The starting design is an antibody Fv, a heavy and a light variable domain, set against the phosphohistidine phosphatase SixA from Cellvibrionaceae. Every structure and binding outcome here comes from computer prediction, and none has been measured.

The target sequence is: MELFVLRHGHAEAEASSDSLRPLSATGAKEIAEIYSKCSDSLANVELILVSPYVRAQQTLSTLTDLSPHLQNVPQQTTTLLVPGASSMAIIDYLYTQATECSVGSILLVSHQPLVGTLVDSLCNLDPGCYRMGTAAMASIDADVVAAGCAELRWLRHP

The starting design is: VH: QVQLVESGGGLVKPGGSLRLSCAASGFTFSDHLMSWVRQAPGKGLEWVGRIRKKATGATTDYAAPVKGRFTFSRDDSKNTLYLQMSSLKTEDTALYYCTTKSWTRTDYNQLRDYWGQGTLVTVSS VL: DIQMTQSPSSLSASVGDRVTITCRASQSVKKSLNWYQQKPGKAPKFLIYAASHLAGGVPSRFRGSGSGTDFTLTISSLQPEDFATYYCQQAFTDTDTFGQGTKVEIK

Backbone model:
Amino acid sequence: MELFVLRHGHAEAEASSDSLRPLSATGAKEIAEIYSKCSDSLANVELILVSPYVRAQQTLSTLTDLSPHLQNVPQQTTTLLVPGASSMAIIDYLYTQATECSVGSILLVSHQPLVGTLVDSLCNLDPGCYRMGTAAMASIDADVVAAGCAELRWLRHP
Amino acid sequence: QVQLVESGGGLVKPGGSLRLSCAASGFTFSDHLMSWVRQAPGKGLEWVGRIRKKATGATTDYAAPVKGRFTFSRDDSKNTLYLQMSSLKTEDTALYYCTTKSWTRTDYNQLRDYWGQGTLVTVSS
Amino acid sequence: DIQMTQSPSSLSASVGDRVTITCRASQSVKKSLNWYQQKPGKAPKFLIYAASHLAGGVPSRFRGSGSGTDFTLTISSLQPEDFATYYCQQAFTDTDTFGQGTKVEIK
Repeated sequence: MELFVLRHGHAEAEASSDSLRPLSATGAKEIAEIYSKCSDSLANVELILVSPYVRAQQTLSTLTDLSPHLQNVPQQTTTLLVPGASSMAIIDYLYTQATECSVGSILLVSHQPLVGTLVDSLCNLDPGCYRMGTAAMASIDADVVAAGCAELRWLRHP
Repeated sequence: QVQLVESGGGLVKPGGSLRLSCAASGFTFSDHLMSWVRQAPGKGLEWVGRIRKKATGATTDYAAPVKGRFTFSRDDSKNTLYLQMSSLKTEDTALYYCTTKSWTRTDYNQLRDYWGQGTLVTVSS
Repeated sequence: DIQMTQSPSSLSASVGDRVTITCRASQSVKKSLNWYQQKPGKAPKFLIYAASHLAGGVPSRFRGSGSGTDFTLTISSLQPEDFATYYCQQAFTDTDTFGQGTKVEIK
């Protein structure tokens, strides 16, 4: 399985709650920049998983607006990708998608600290070895979607 | 209820100009990429192009036969998509649809499309 | 631009038949292949996206498959309401393209 992990773009600091903080104009620009660096790699994506938080939803909407391919890739909104979610829970879900649904390439749109923990767990990396800034994209090659069983191909920033 | 209504079609001579409108309602127009598709009488579907939302710069893509002659624009305050046609040719004769796709928010993320009924453009001497 | 070629151009079948329509792209479009249904005098209706995923409200007798350059739409048990023209569309590049259409007629 090929896995892409995207942290949402820069978000406004103020909103009525954290989950409602919207993507900023800077965040939208960051997404355009990361897309220009990753568009060829994303051409194989078969499924998109996205956090219900507004900034993640708007990150995805900005990305799919730029990409003819991603506009028609199946999307699932899931609480498995909220900031405080368990990396083990999303790893188990990804395993099921790879094995039971034969999905070969997945894009995740999520938040810190989860995106960092997920990359570190899958790729057996030391915490803090790689920084996941806003709109950073990690590409992971996972023959088996399990902790310590994947390789980080690259990590790109806007 | 999502609704798309095209207008502005009619008879025009070759080399002429025409402006089509697509009025949208029942969804947040500013959040949607919009597309134009045409169908010549008795023929198949032909993609004309798209316009992205203003948040991503309202950038456009055009099919090769219309590039340089057709211009899309949008007015989000009026929930209206426009197609400005110039240097019209007989091969531009078609029923012109506006269309968009949307992910459902209340279902298991299903993709649906919405189409207008079309507006007929006839380019004839 | 990517050329999309459908086969056959038309076919006749009986209610209950299994119908298969093919679509070939001039170059790989991965899984970015949509199918549309159009009945006479009506706007097109979205059937399948991402080669194999049913659009909302589409009956389970419709199935899409394929990747790369070769795609199929299958109707497992043809119903009278399935009399229509079917179009494939690639959505992989910045310039979408439709196939020329396949007319399905009920015997």

We number residues sequentially along each chain, without an antibody numbering scheme. In CDR-H2, heavy R52, K53 and T56 gather around D65 on a target helix. In CDR-H3, heavy W103 lies over target V73, P74 and Q75, with heavy N109 also against Q75. Light Y49, A50 and H53 surround target P74, light S32 and A91 hydrogen-bond to target H69, and light K30 and F92 reach target N44 and A43, respectively. Each variant is compared with the parent sequence, meaning the best design so far.

The light K30→G variant is predicted to keep about the affinity of the parent sequence. In CDR-L1, the lysine lies against target loop residue N44 and hydrogen-bonds to it, while glycine makes no lasting contact. That bond seems to be worth little, perhaps because water serves a flexible lysine just as well. We keep the parent sequence.

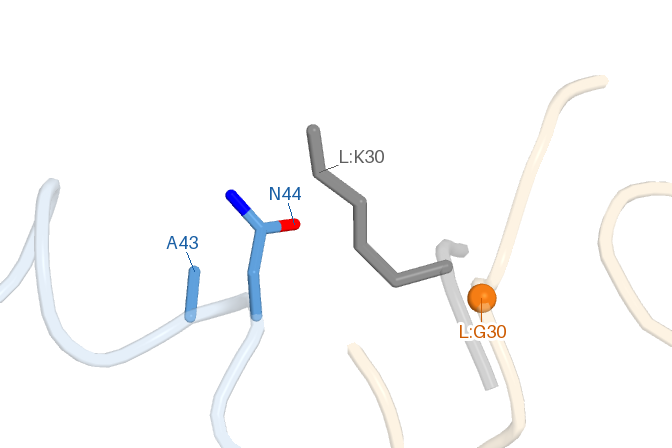
Light K30→G near target A43 and N44, with the old side chain in gray, the new in orange and the target's residues in blue. These views use one predicted model apiece and draw its polar contacts as dashes; the text goes by what most predictions agree on, which may be fewer bonds.

When heavy D31→S, heavy R50→K and light K30→R are modeled together, the complex is greatly destabilized. Beforehand, heavy D31 only grazes target S61, heavy R50 grazes target P68, and light K30 bonds to target N44. Afterward, the binder has no reliable placement. These are mild swaps at lightly engaged positions, so the contacts do not explain the result, and we take none forward.

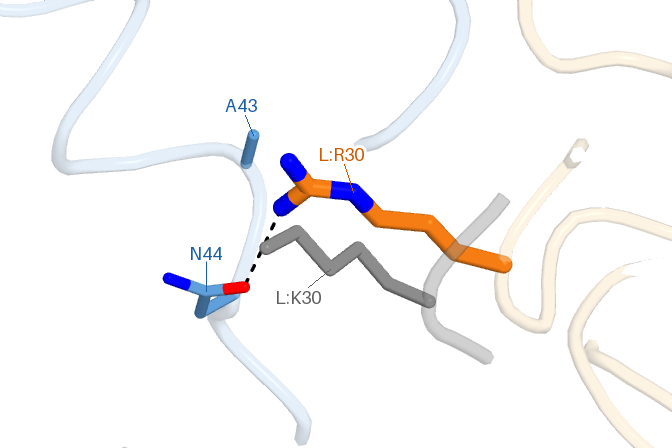
Light K30→R with target A43 and N44.

Against the parent sequence, heavy R52→H with light F92→T and T93→V is predicted to give a far poorer binder. Heavy R52 originally bonds to the backbone of target D65 and rests on D65 and L66. In CDR-L3, F92 covers target A43 and T93 brushes target P68. The variant finds no dependable pose. Histidine may lack arginine's reach, and threonine offers less surface than phenylalanine, but we cannot separate those effects. All are dropped.

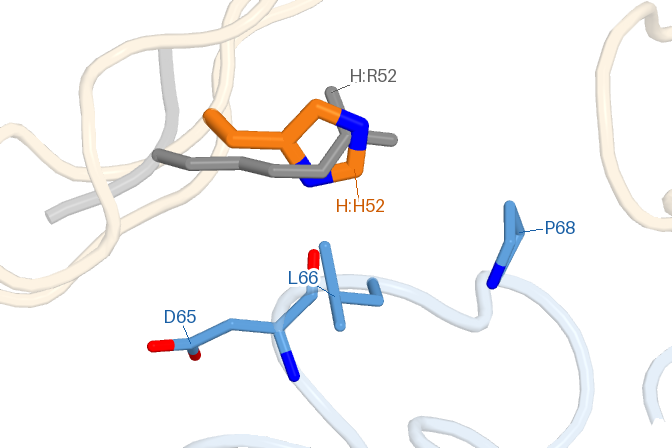
Heavy R52→H beside target D65, L66 and P68.

Light S32→A is classed as strongly affinity-lowering in the prediction. This CDR-L1 serine hydrogen-bonds to target H69, and with alanine the model can no longer place the binder with confidence. Only a hydroxyl has been removed, which suggests that this small polar contact helps anchor the light chain. The serine stays.

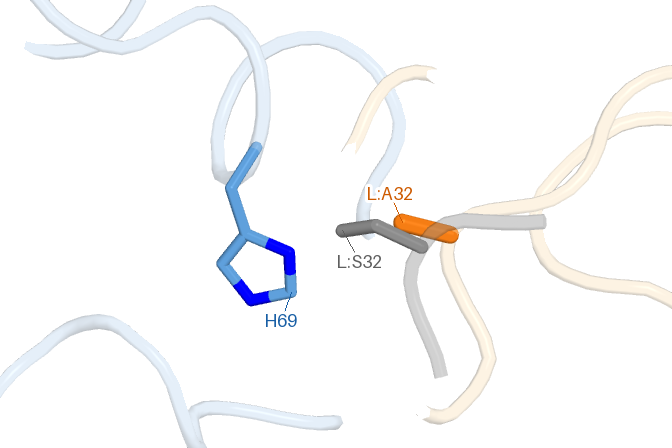
Light S32→A next to target H69.

The variant with heavy L33→P, A55→M and N109→D is expected to gain affinity for the target. In CDR-H1, heavy L33 only skims target D65 and Q71, whereas proline sits against D65. In CDR-H2, methionine reaches target A28, which alanine hardly touches. Heavy D109 extends asparagine's contact with Q75 along the target strand to Q76 and T77, hydrogen-bonding to both the backbone and side chain of T77. A carboxylate is well suited to accepting such bonds.

Elsewhere, heavy R105 gains a bond to target Q75, while heavy T56 lets go of target T62 and heavy W103 of target V73. No single swap can take the credit, and together they become the new parent sequence.

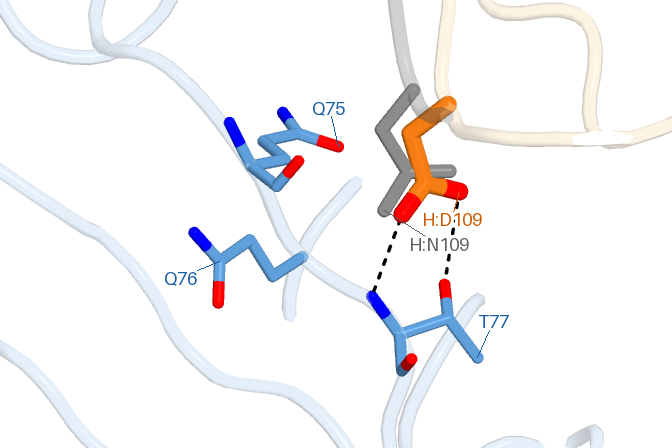
Heavy N109→D alongside target Q75, Q76 and T77.

When we model heavy D109→H with light K30→L and S32→T, the complex is sharply destabilized. Heavy H109 retains contact with target Q75 and a bond to T77, but loses the backbone bond and the packing on Q76 and T77. Light L30 trades its predecessor's bond to target N44 for packing on A43 and N44, and light T32 still bonds to target H69. The looser hold on the strand may contribute, though threonine's extra methyl could matter too. The parent sequence stands.

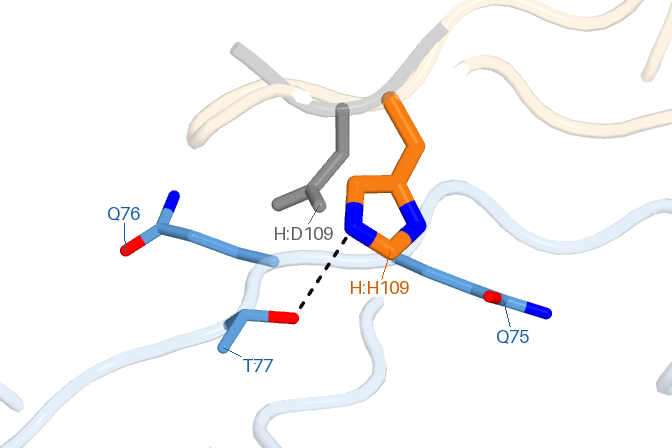
Heavy D109→H with target Q75, Q76 and T77.

Relative to the parent sequence, heavy L111→K is predicted to make a better binder. This CDR-H3 leucine scarcely meets target Q71 and N72. Lysine hydrogen-bonds to the backbone of Q71, where its long chain can deliver an amino group to a carbonyl oxygen. The light chain also closes in on target N72, with S32 and A91 resting against it and the backbone of A50 bonding to it. The benefit may therefore come partly from better seating of both chains. Heavy K111 joins the parent sequence.

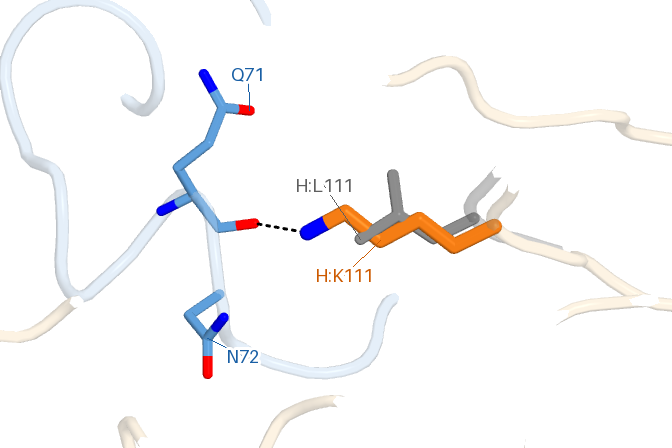
Heavy L111→K near target Q71 and N72.

Heavy T56→I comes out as affinity-lowering in the model. Isoleucine preserves this CDR-H2 position's packing on target D65 and L66, but cannot make threonine's hydrogen bond to D65. Heavy W103 gains a bond to target Q75 and heavy D109 settles against target T77, evidently without compensating. The acidic D65 probably prefers a hydroxyl neighbor to more hydrocarbon, and we keep threonine.

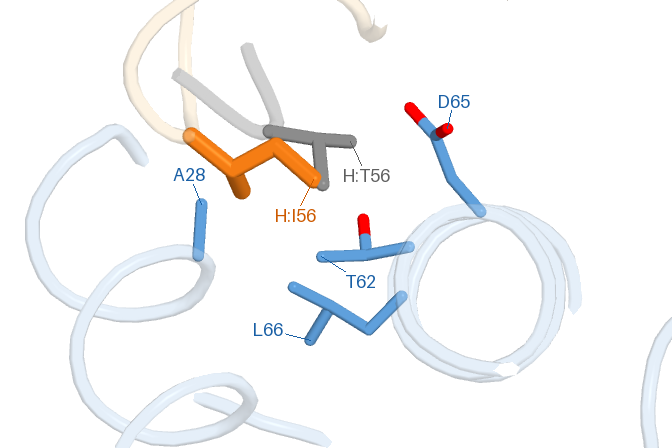
Heavy T56→I among target A28, T62, D65 and L66.

The heavy R52→Y, D109→Q and K111→Q variant is predicted to lose affinity. Heavy Y52 still leans on target D65 but lacks arginine's bond to its backbone. Heavy Q109 lies on target Q75 and Q76 without bonding to T77, and heavy Q111 barely reaches target Q71. Heavy K53 exchanges its backbone bond to D65 for a salt bridge, while heavy P33 slips off that residue. Each swapped position gives up hydrogen bonding, so the cost may be shared, and none is kept.

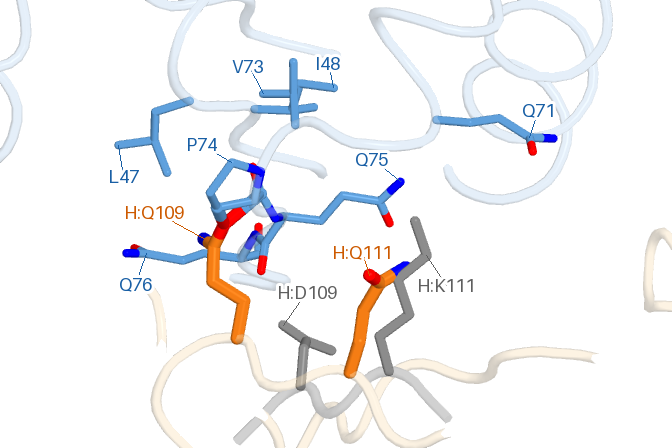
Heavy D109→Q and K111→Q with target L47, I48, Q71, V73, P74, Q75 and Q76.

When heavy W103→Q is modeled, the complex is destabilized. Tryptophan lays its broad ring over target P74 and Q75, whereas glutamine only brushes target S61 and Q71. Heavy R105 gains packing on Q75, but heavy D109 loses its bonds to target T77 and heavy P33 leaves target D65. The ring appears both to supply contact and to hold its neighbors in register, so it remains.

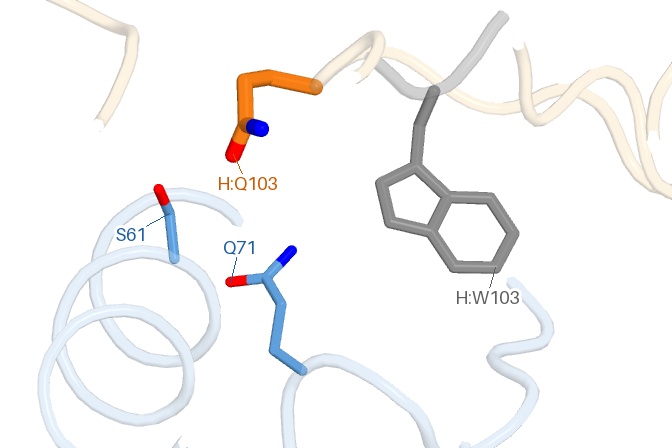
Heavy W103→Q with target S61 and Q71, the old binder superimposed on the new pose.

Against the parent sequence, heavy P33→T and R50→S with light Y49→W are expected to leave a much poorer binder. Heavy T33 replaces packing on target D65 with a hydrogen bond, and heavy S50 loses arginine's faint touch on target P68. In the framework, light W49 extends tyrosine's contact with target P74 to N72. Meanwhile, heavy W103 comes off P74 and Q75, and heavy D109 loses its bond to the backbone of target T77. The local gains seem to be outweighed by displacement of CDR-H3, though we cannot say which swap causes it. We discard the set.

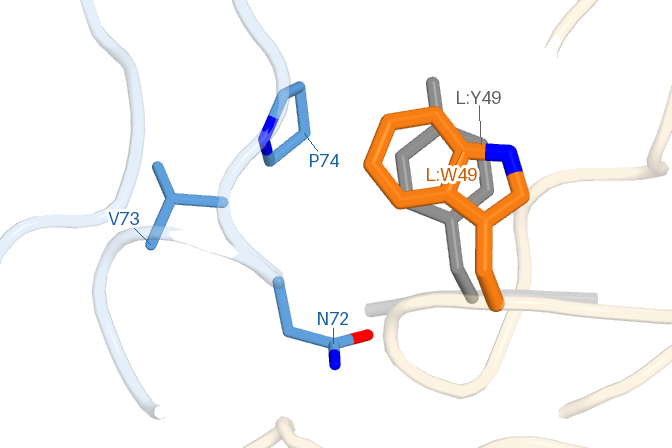
Light Y49→W beside target N72, V73 and P74.

The combination of heavy R105→Y, heavy D109→V and light F92→L is computed to be strongly affinity-lowering. In CDR-H3, R105 bonds to target Q57 and Q75, while tyrosine merely rests on Q57. Heavy V109, with no polar side chain, loses steady contact with the target strand. Light L92 touches target H69 as phenylalanine does in the parent sequence, but light S32 and A50 lose their hold on target N72. The missing polar contacts are a plausible cause, and the parent sequence is unchanged.

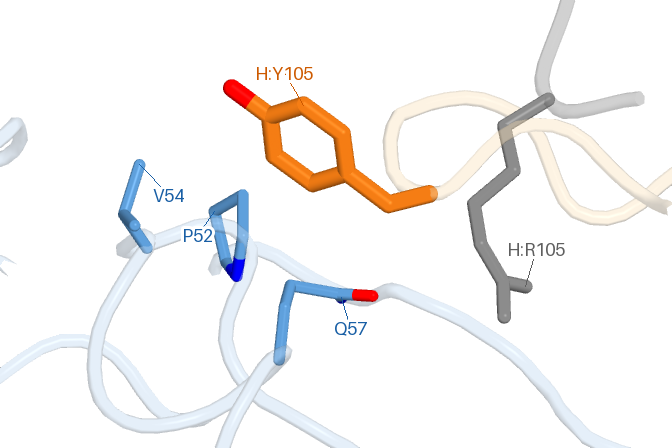
Heavy R105→Y with target P52, V54 and Q57, the old binder superimposed on the new pose.

The variant carrying heavy K53→N, heavy D109→S and light S32→Y is predicted to lose a great deal of affinity. In the parent sequence, heavy K53 bonds to target S61 and D65, heavy D109 to target T77, and light S32 to target H69. With all of them changed, no trustworthy pose emerges. The shorter heavy side chains may fall short of their partners, and tyrosine may crowd the space by target H69 and N72, but these are guesses. None carries forward.

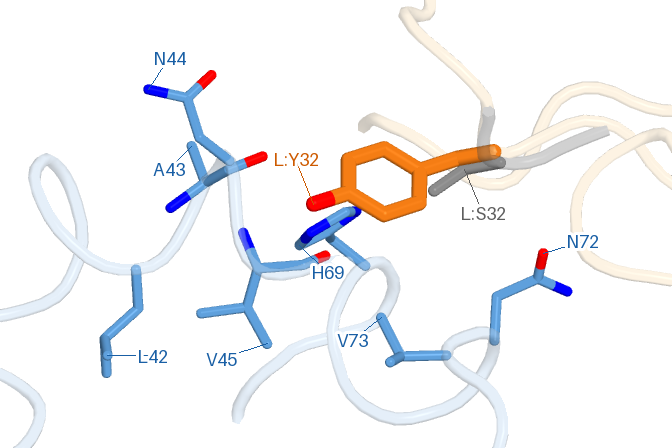
Light S32→Y, placed on the earlier design's pose, among target L42, A43, N44, V45, H69, N72 and V73.

When heavy R105→L is modeled alone, the complex is destabilized. Arginine's bonds to target Q57 and Q75 give way to glancing contact with Q57 and T77, and heavy D109 loses its side-chain bond to T77. Leucine, like tyrosine, fails to bridge the glutamines, suggesting that this spot needs a long hydrogen-bond donor. We retain arginine.

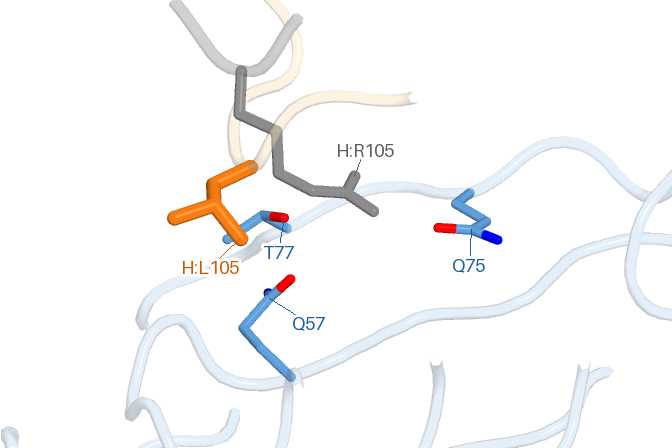
Heavy R105→L near target Q57, Q75 and T77.

The best design overall carries heavy L33→P, A55→M, N109→D and L111→K, with the light chain unchanged. It is predicted to bind far better than the starting design, and its interface is modeled with confidence.

Its sequence is: VH: QVQLVESGGGLVKPGGSLRLSCAASGFTFSDHPMSWVRQAPGKGLEWVGRIRKKMTGATTDYAAPVKGRFTFSRDDSKNTLYLQMSSLKTEDTALYYCTTKSWTRTDYDQKRDYWGQGTLVTVSS VL: DIQMTQSPSSLSASVGDRVTITCRASQSVKKSLNWYQQKPGKAPKFLIYAASHLAGGVPSRFRGSGSGTDFTLTISSLQPEDFATYYCQQAFTDTDTFGQGTKVEIK

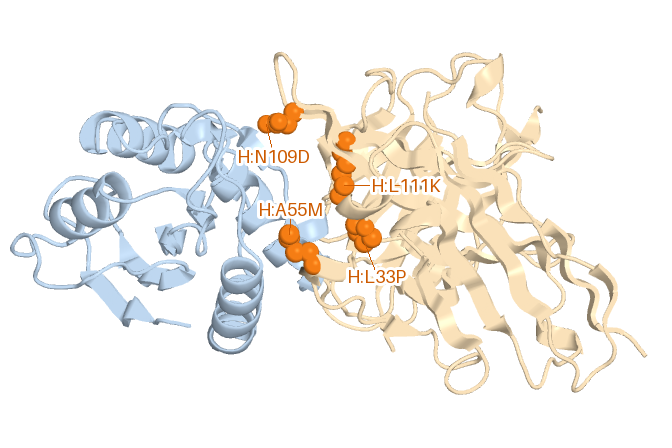
The whole final complex, with the target in pale blue, the binder in pale orange and side chains that differ from the start as orange spheres.

So what does this target want? The predictions favor well-placed polar groups around an aromatic contact. Single swaps support a large ring at heavy 103 over target P74 and Q75, a small hydroxyl at light 32 for target H69, and threonine at heavy 56 for target D65. They also support long, basic donors at heavy 105, for target Q57 and Q75, and at heavy 111, for the backbone of target Q71.

With evidence only from combined swaps, the models favor aspartate at heavy 109 facing target T77, heavy P33, R52 and K53 around target D65, and heavy M55 on target A28. Light 30 can give up its side chain at little predicted cost. What the predictions discourage is trading the anchoring hydrogen bonds for hydrophobic surface, or adding local contacts while pulling CDR-H3 away from the target's P74 to T77 stretch.